User: How can a small binder cover a mostly helical surface where exposed greasy side chains lie among charged and polar ones? The target is an HTH cro/C1-type domain-containing protein.

Target sequence: MLTEEKYKNFLASELFLARKKSKLTQDNVADILVDKYKIRANRTTIAKYENGLQTPPLYTLQCLSNIYNCEIINFFHNINNDKNYLAYGGKHISAKKENLLKQIAEKNIPDAILDLIQNAIEQY

Starting binder sequence: MISIEVVEELLKKLRDEFIPVKGEEFAFIVFNNKEYNIVVTLFYHEELKKYYVNVNDLDEGDKDIDAESEDLEEALEKLLEKVKSQ

The two are predicted to dock like this:
Amino acid sequence: MLTEEKYKNFLASELFLARKKSKLTQDNVADILVDKYKIRANRTTIAKYENGLQTPPLYTLQCLSNIYNCEIINFFHNINNDKNYLAYGGKHISAKKENLLKQIAEKNIPDAILDLIQNAIEQY
Amino acid sequence: MISIEVVEELLKKLRDEFIPVKGEEFAFIVFNNKEYNIVVTLFYHEELKKYYVNVNDLDEGDKDIDAESEDLEEALEKLLEKVKSQ
Repeated sequence: MLTEEKYKNFLASELFLARKKSKLTQDNVADILVDKYKIRANRTTIAKYENGLQTPPLYTLQCLSNIYNCEIINFFHNINNDKNYLAYGGKHISAKKENLLKQIAEKNIPDAILDLIQNAIEQY
Repeated sequence: MISIEVVEELLKKLRDEFIPVKGEEFAFIVFNNKEYNIVVTLFYHEELKKYYVNVNDLDEGDKDIDAESEDLEEALEKLLEKVKSQ
């Protein structure tokens, strides 16, 4: 189970790594937040986020995902590991259906095959 | 200014708290007094299989100083060398 404190640590490490991967300084990021997104920030704001001393507001987190060219979901730990629950808004699906959905997501399935699947569903 | 002596002491404390026996993957220490307001952080990233350590001045510093390695002691030594070269 991920507590709030452990989530803050997770987020801090992911923000730090995303910035380093982007090759941006903390000053660079703060400047972009101020200039492009009109968010009050300085270098120490970024430092506090990256060390777990402060959590960015949700809008700031979205701006950071844009700055770092990553998906915002990268900054959310999967709190619920029940894939059936997460996949369908809290509804369970069969293991067979879950496995098939994983294969479709992981493989490069040609559109022609996807069309066949869609046609079969529509005929049902 | 970040003092190497302060960083060395904080890293020793972090290493003691970070030891896997305690199961911590992320630890930090804030050191605040009349002369310093800094944070030192150590974490291990399971997917990248690396230790990361950094120090930040929370008042006036203009850069984070950080290091990384697959080996904990190497990461700590690299950080200290970077602090010395400031």

Reply: It has to bury the greasy groups while giving the polar ones partners. The starting binder lays a beta sheet and its loops across target F16, L17 and L53, with target R19, K20, Q26 and N51 nearby. Every structure and change in binding here is computed, with none measured.

User: With the starting binder as the working design, is N56H expected to bind less well?

Reply: Yes, it is predicted to bind far less well. Binder N56, on strand 3, hydrogen-bonds to target Q26 and rests against A47. The variant has no reliable pose, but a bulkier ring may not fit this polar spot.

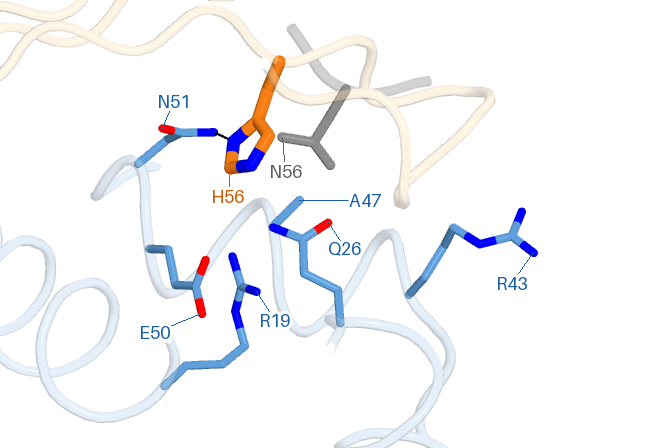
N56H near target Q26, A47 and N51, with the old side chain gray, the new one orange and target residues blue. Here and below, any dashes link polar atoms that lie close in one sampled model; the text counts only contacts that most of the models share.

User: Which way does F43Y move binding?

Reply: Downward, in the prediction. Either ring on strand 2 covers target S13, F16 and L17, but binder H45 loses its hydrogen bond to target E14. The added hydroxyl may sit awkwardly in this largely nonpolar patch.

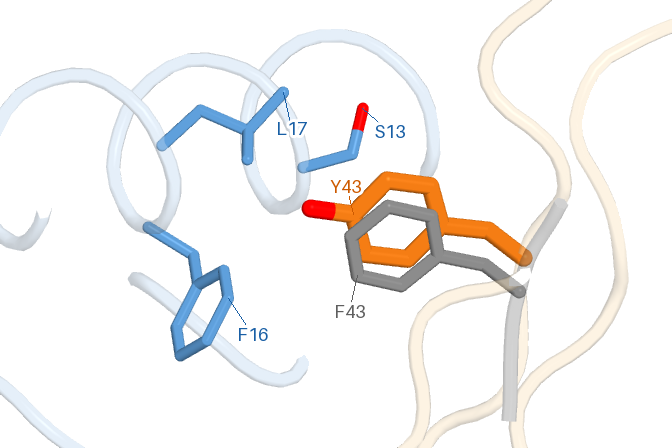
F43Y beside target S13, F16 and L17.

User: Does E24D+F43Y+N56Q+D62S strengthen or weaken the complex?

Reply: It is predicted to weaken it greatly, leaving no dependable pose. Binder E24 and D62 only graze the target beforehand, so positions 43 and 56 are likelier culprits, though their shares cannot be separated.

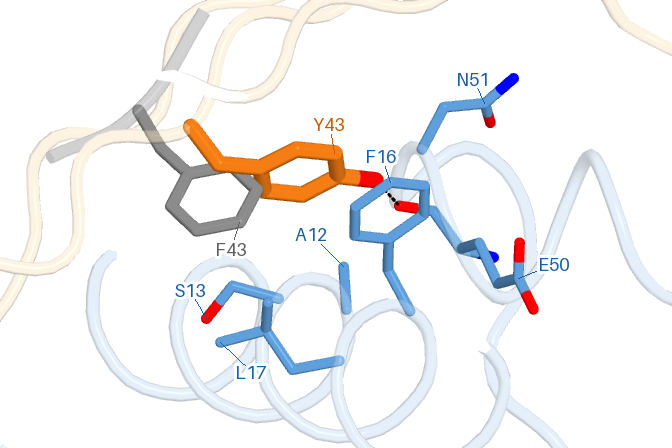
F43Y from this round, near target S13, F16, L17 and N51.

User: Is E24A+F26L+L58N+D64S expected to bind less well than the working design?

Reply: Yes, much less well by prediction, and its placement is uncertain. Together these loop substitutions remove the ring lying on target N9, A12, S13 and N51, the leucine against target L53, and the salt bridge to target R19. Any of those could matter.

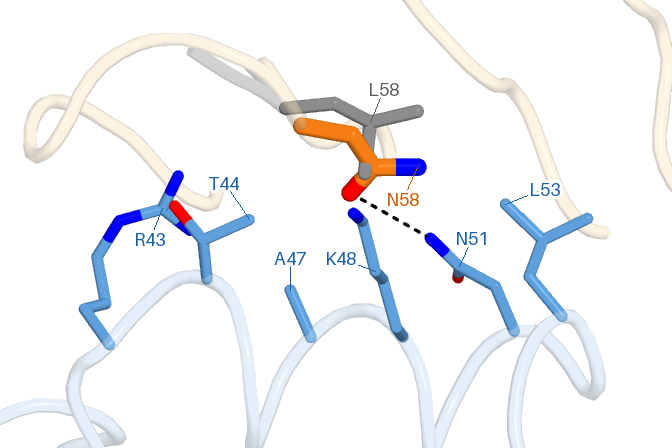
L58N near target T44, A47 and L53.

User: In which direction does D59N shift binding?

Reply: Computed binding declines. The loop aspartate just brushes target T44, and asparagine makes no lasting contact. So small a contact change does not explain the result.

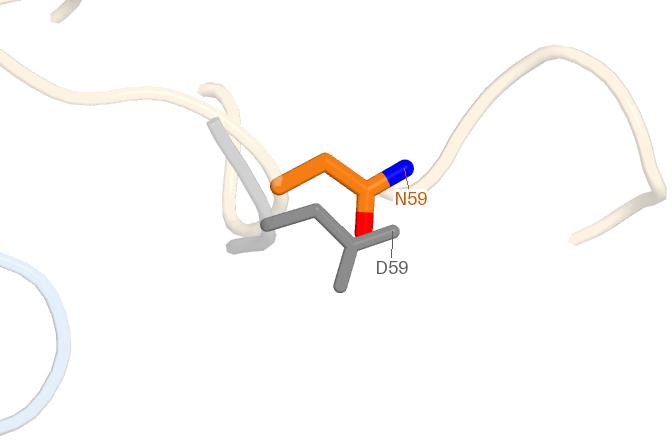
D59N, with no target residue close enough to draw.

User: Does L48I tighten or loosen the complex?

Reply: It is predicted to loosen it. Both loop side chains only skim target L17, so the contacts offer no explanation.

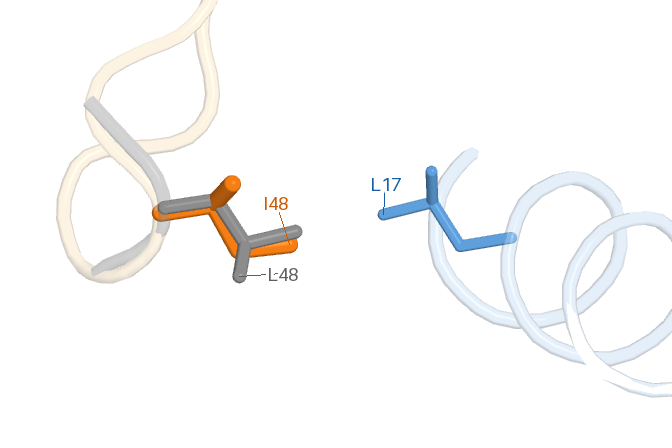
L48I beside target L17.

User: Is N54F predicted to bind less well?

Reply: No, it is predicted to bind better. On strand 3, asparagine touches only target F16, whereas phenylalanine also reaches E50 and N51, plausibly burying more surface. Binder N56 gains a hydrogen bond to target N51. Binder D64 gains a salt bridge to target K20 and leaves Q26 and the like-charged E50. N54F joins the working design.

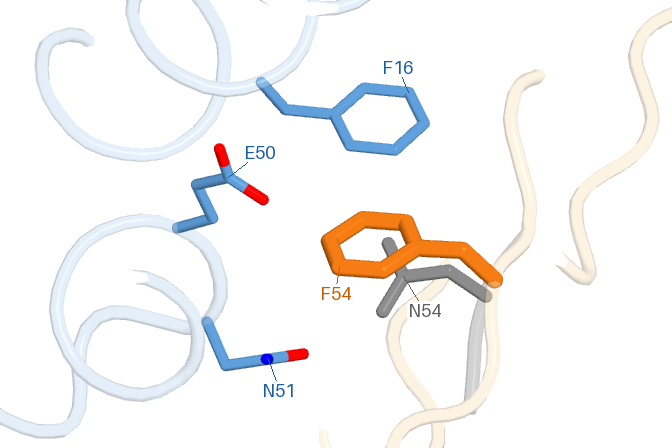
N54F among target F16, E50 and N51.

User: Which way does binding go with D64Q?

Reply: Predicted binding falls. The loop aspartate forms salt bridges with target R19 and K20. Glutamine hydrogen-bonds to target R19 and Q26 and touches F16, but neutral contacts apparently cannot replace the charge pairing. Binder N56 and L58 also lose hydrogen bonds to target N51 and T44, respectively.

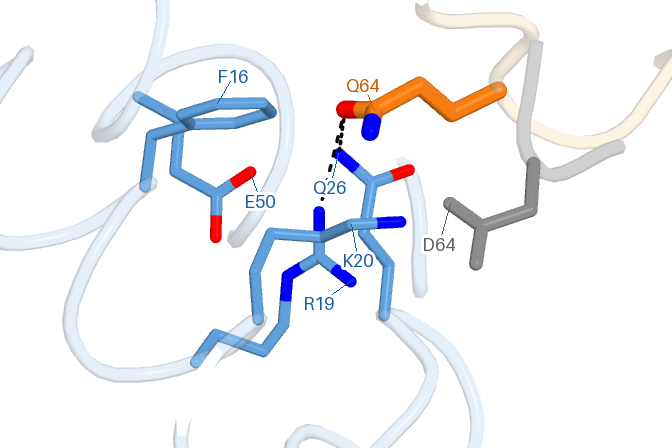
D64Q near target R19, K20 and Q26, with the old binder laid onto the new pose.

User: Does F28R+F43M+L48V+D62E strengthen or weaken the complex?

Reply: It weakens the modelled complex. Binder R28 keeps the old ring's contact with target L53 and adds hydrogen bonds to N9 and the N51 backbone, while binder E62 bonds through backbone to target R43. However, binder M43 and V48 lose touch with target L17, and binder H45 trades target E14 for S13. Poorer coverage of the greasy patch may outweigh the new bonds.

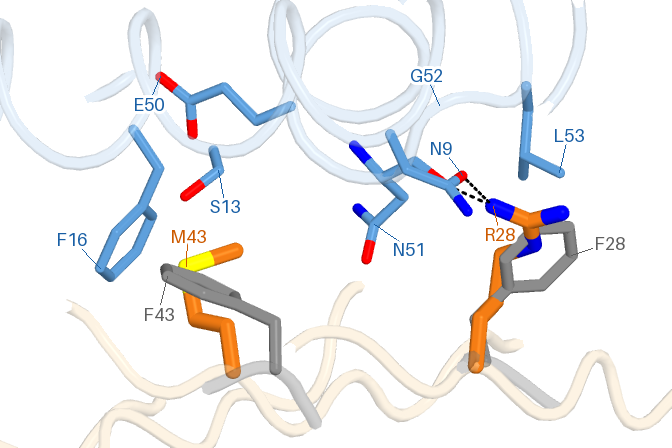
F28R+F43M near target N9, S13, F16, N51 and L53.

User: Is E60D expected to bind less well?

Reply: Yes, it is expected to bind far less well. Binder E60 makes a backbone hydrogen bond with target R43, whereas aspartate bonds to T44, and binder F54 slips off target N51. The charge is unchanged, so altered loop geometry may be responsible.

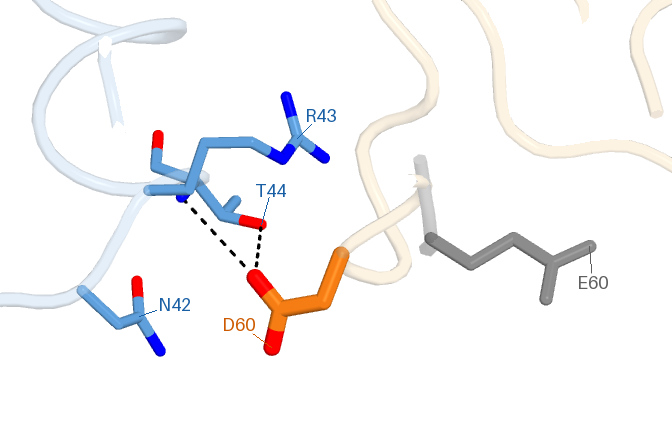
E60D near target N42, R43 and T44.

User: In what direction does F28H+V39I+T41A+H45R take binding?

Reply: Sharply downward in the prediction, with no trustworthy pose. On strands 1 and 2, the original residues touch target L53, N51, E14 and L17. Alanine cannot make binder T41's hydrogen bond to target N51, but no single substitution can be blamed.

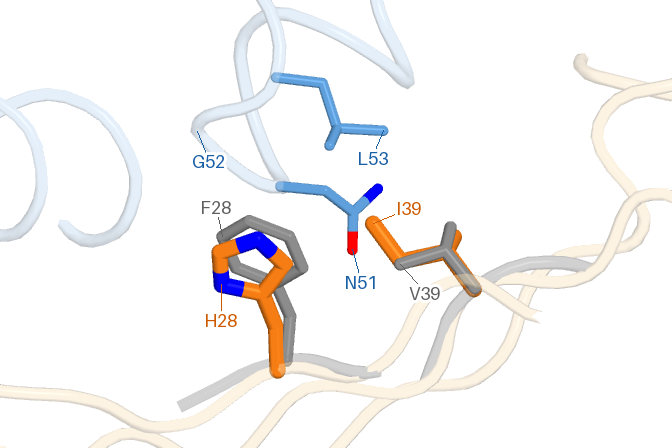
F28H+V39I near target N51, G52 and L53, with the variant laid onto the earlier design's pose.

User: Does D66Y strengthen or weaken the complex?

Reply: It is computed to weaken it greatly. The strand 4 aspartate touches target F16 and forms a salt bridge with K20. Tyrosine lies against both but has no charge, suggesting that the ion pair is what counts.

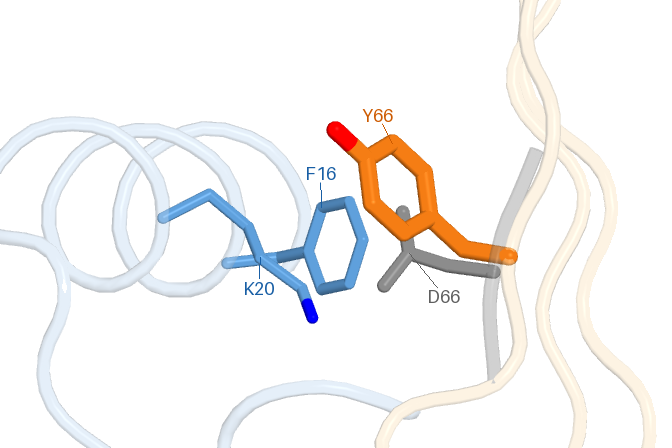
D66Y beside target F16 and K20.

User: Would E24Y+F26V+F54M+E60D be expected to bind less well?

Reply: Yes, its predicted binding is weaker. Binder position 24 stays out of contact, and M54 keeps the ring's partners. Binder V26 loses phenylalanine's hold on target N9, A12, S13 and N51, D60 drops the backbone bond to target R43, and D64 loses target K20. The decline is smaller than with E60D alone, so the effects do not seem simply additive.

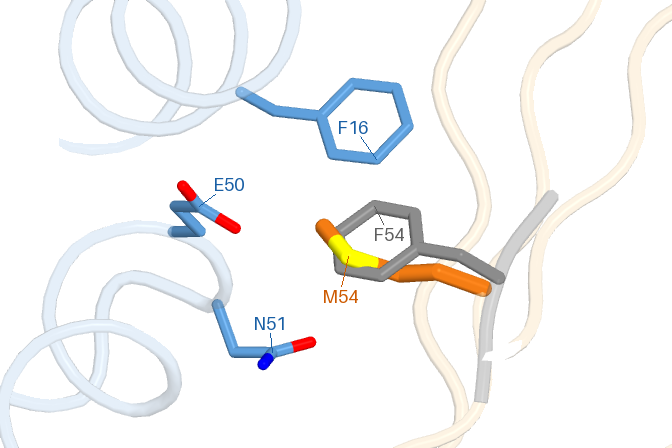
F54M from this round, among target F16, E50 and N51.

User: Which way does F28W move binding?

Reply: Downward, as modelled. Tryptophan on strand 1 meets target L53 just as phenylalanine does, while binder V30 loses that contact. The larger ring may crowd its neighbour.

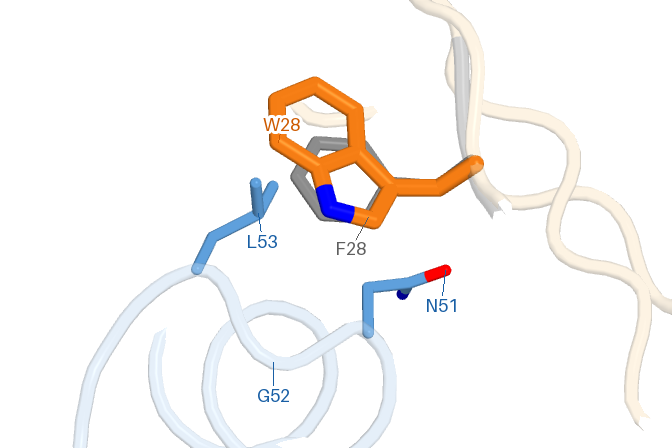
F28W near target N51, G52 and L53.

User: Does E24Q+H45Y+L58I+D64L tighten or loosen the complex?

Reply: It is predicted to loosen it severely, and no pose is convincing. Beforehand, binder H45 bonds to target E14, and binder L58 sits against target T44 and L53. Leucine at 64 cannot form salt bridges with target R19 and K20, which echoes D64Q, though the other substitutions may contribute.

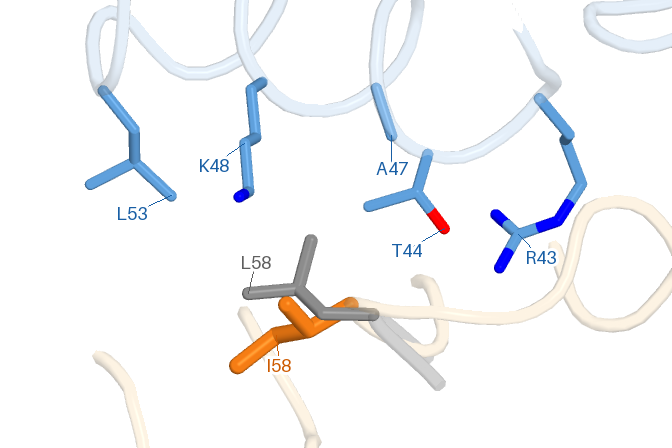
L58I near target T44, A47 and L53, with the variant laid onto the earlier design's pose.

User: Is V30T+Y52F+E60S+G61D expected to bind less well?

Reply: No, its predicted binding improves. On strand 1, binder T30 exchanges valine's contact with target L53 for a hydrogen bond to the N51 backbone. Binder F52 still covers target F16 and L17, now without a hydroxyl. Binder S60 keeps the backbone bond to target R43, while D61 loses glycine's. Binder F28 shifts from target L53 toward N9 and A12, and binder F26 toward target F10. None can be credited alone, and all enter the working design.

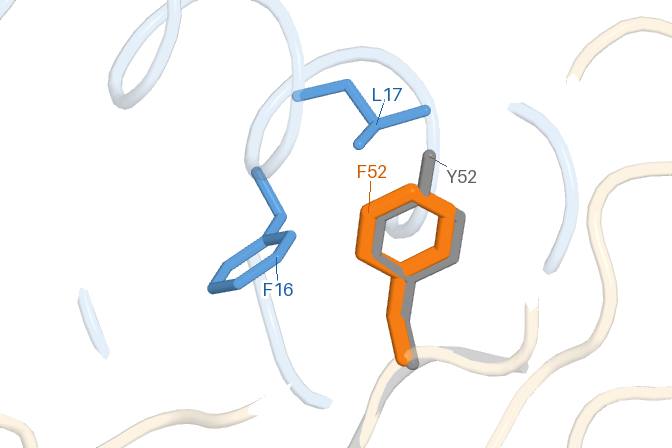
Y52F beside target F16 and L17.

User: Which design comes out best overall?

Reply: The one carrying V30T+Y52F+N54F+E60S+G61D. It is predicted to bind far better than the start, with a confidently modelled interface.

Final binder sequence: MISIEVVEELLKKLRDEFIPVKGEEFAFITFNNKEYNIVVTLFYHEELKKYFVFVNDLDSDDKDIDAESEDLEEALEKLLEKVKSQ

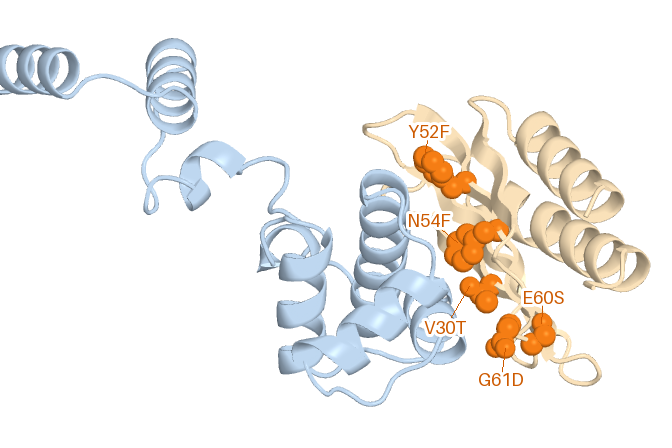
The final complex, with the target pale blue, the binder pale orange and side chains that differ from the start as orange spheres.

User: What does this target want from a binder?

Reply: The predictions favor phenylalanines at binder 43, 52 and 54 over the patch around target F16 and L17, with others at 26 and 28 along the helix bearing target N9 and S13. Around that core they favor compact hydrogen-bonding groups: binder T30, T41 and N56 for target N51, and binder H45 for target E14. Aspartates at binder 64 and 66 complement target R19 and K20, and the loop spanning binder 57 to 60 makes backbone bonds with target R43 and T44. The support for positions 26, 30, 41, 45 and 52 rests on contacts and combined substitutions, so it is less direct.

The predictions disfavor neutralizing binder 59, 64 or 66, adding a hydroxyl at 43, enlarging 28 or 56, and placing isoleucine at 48 or aspartate at 60.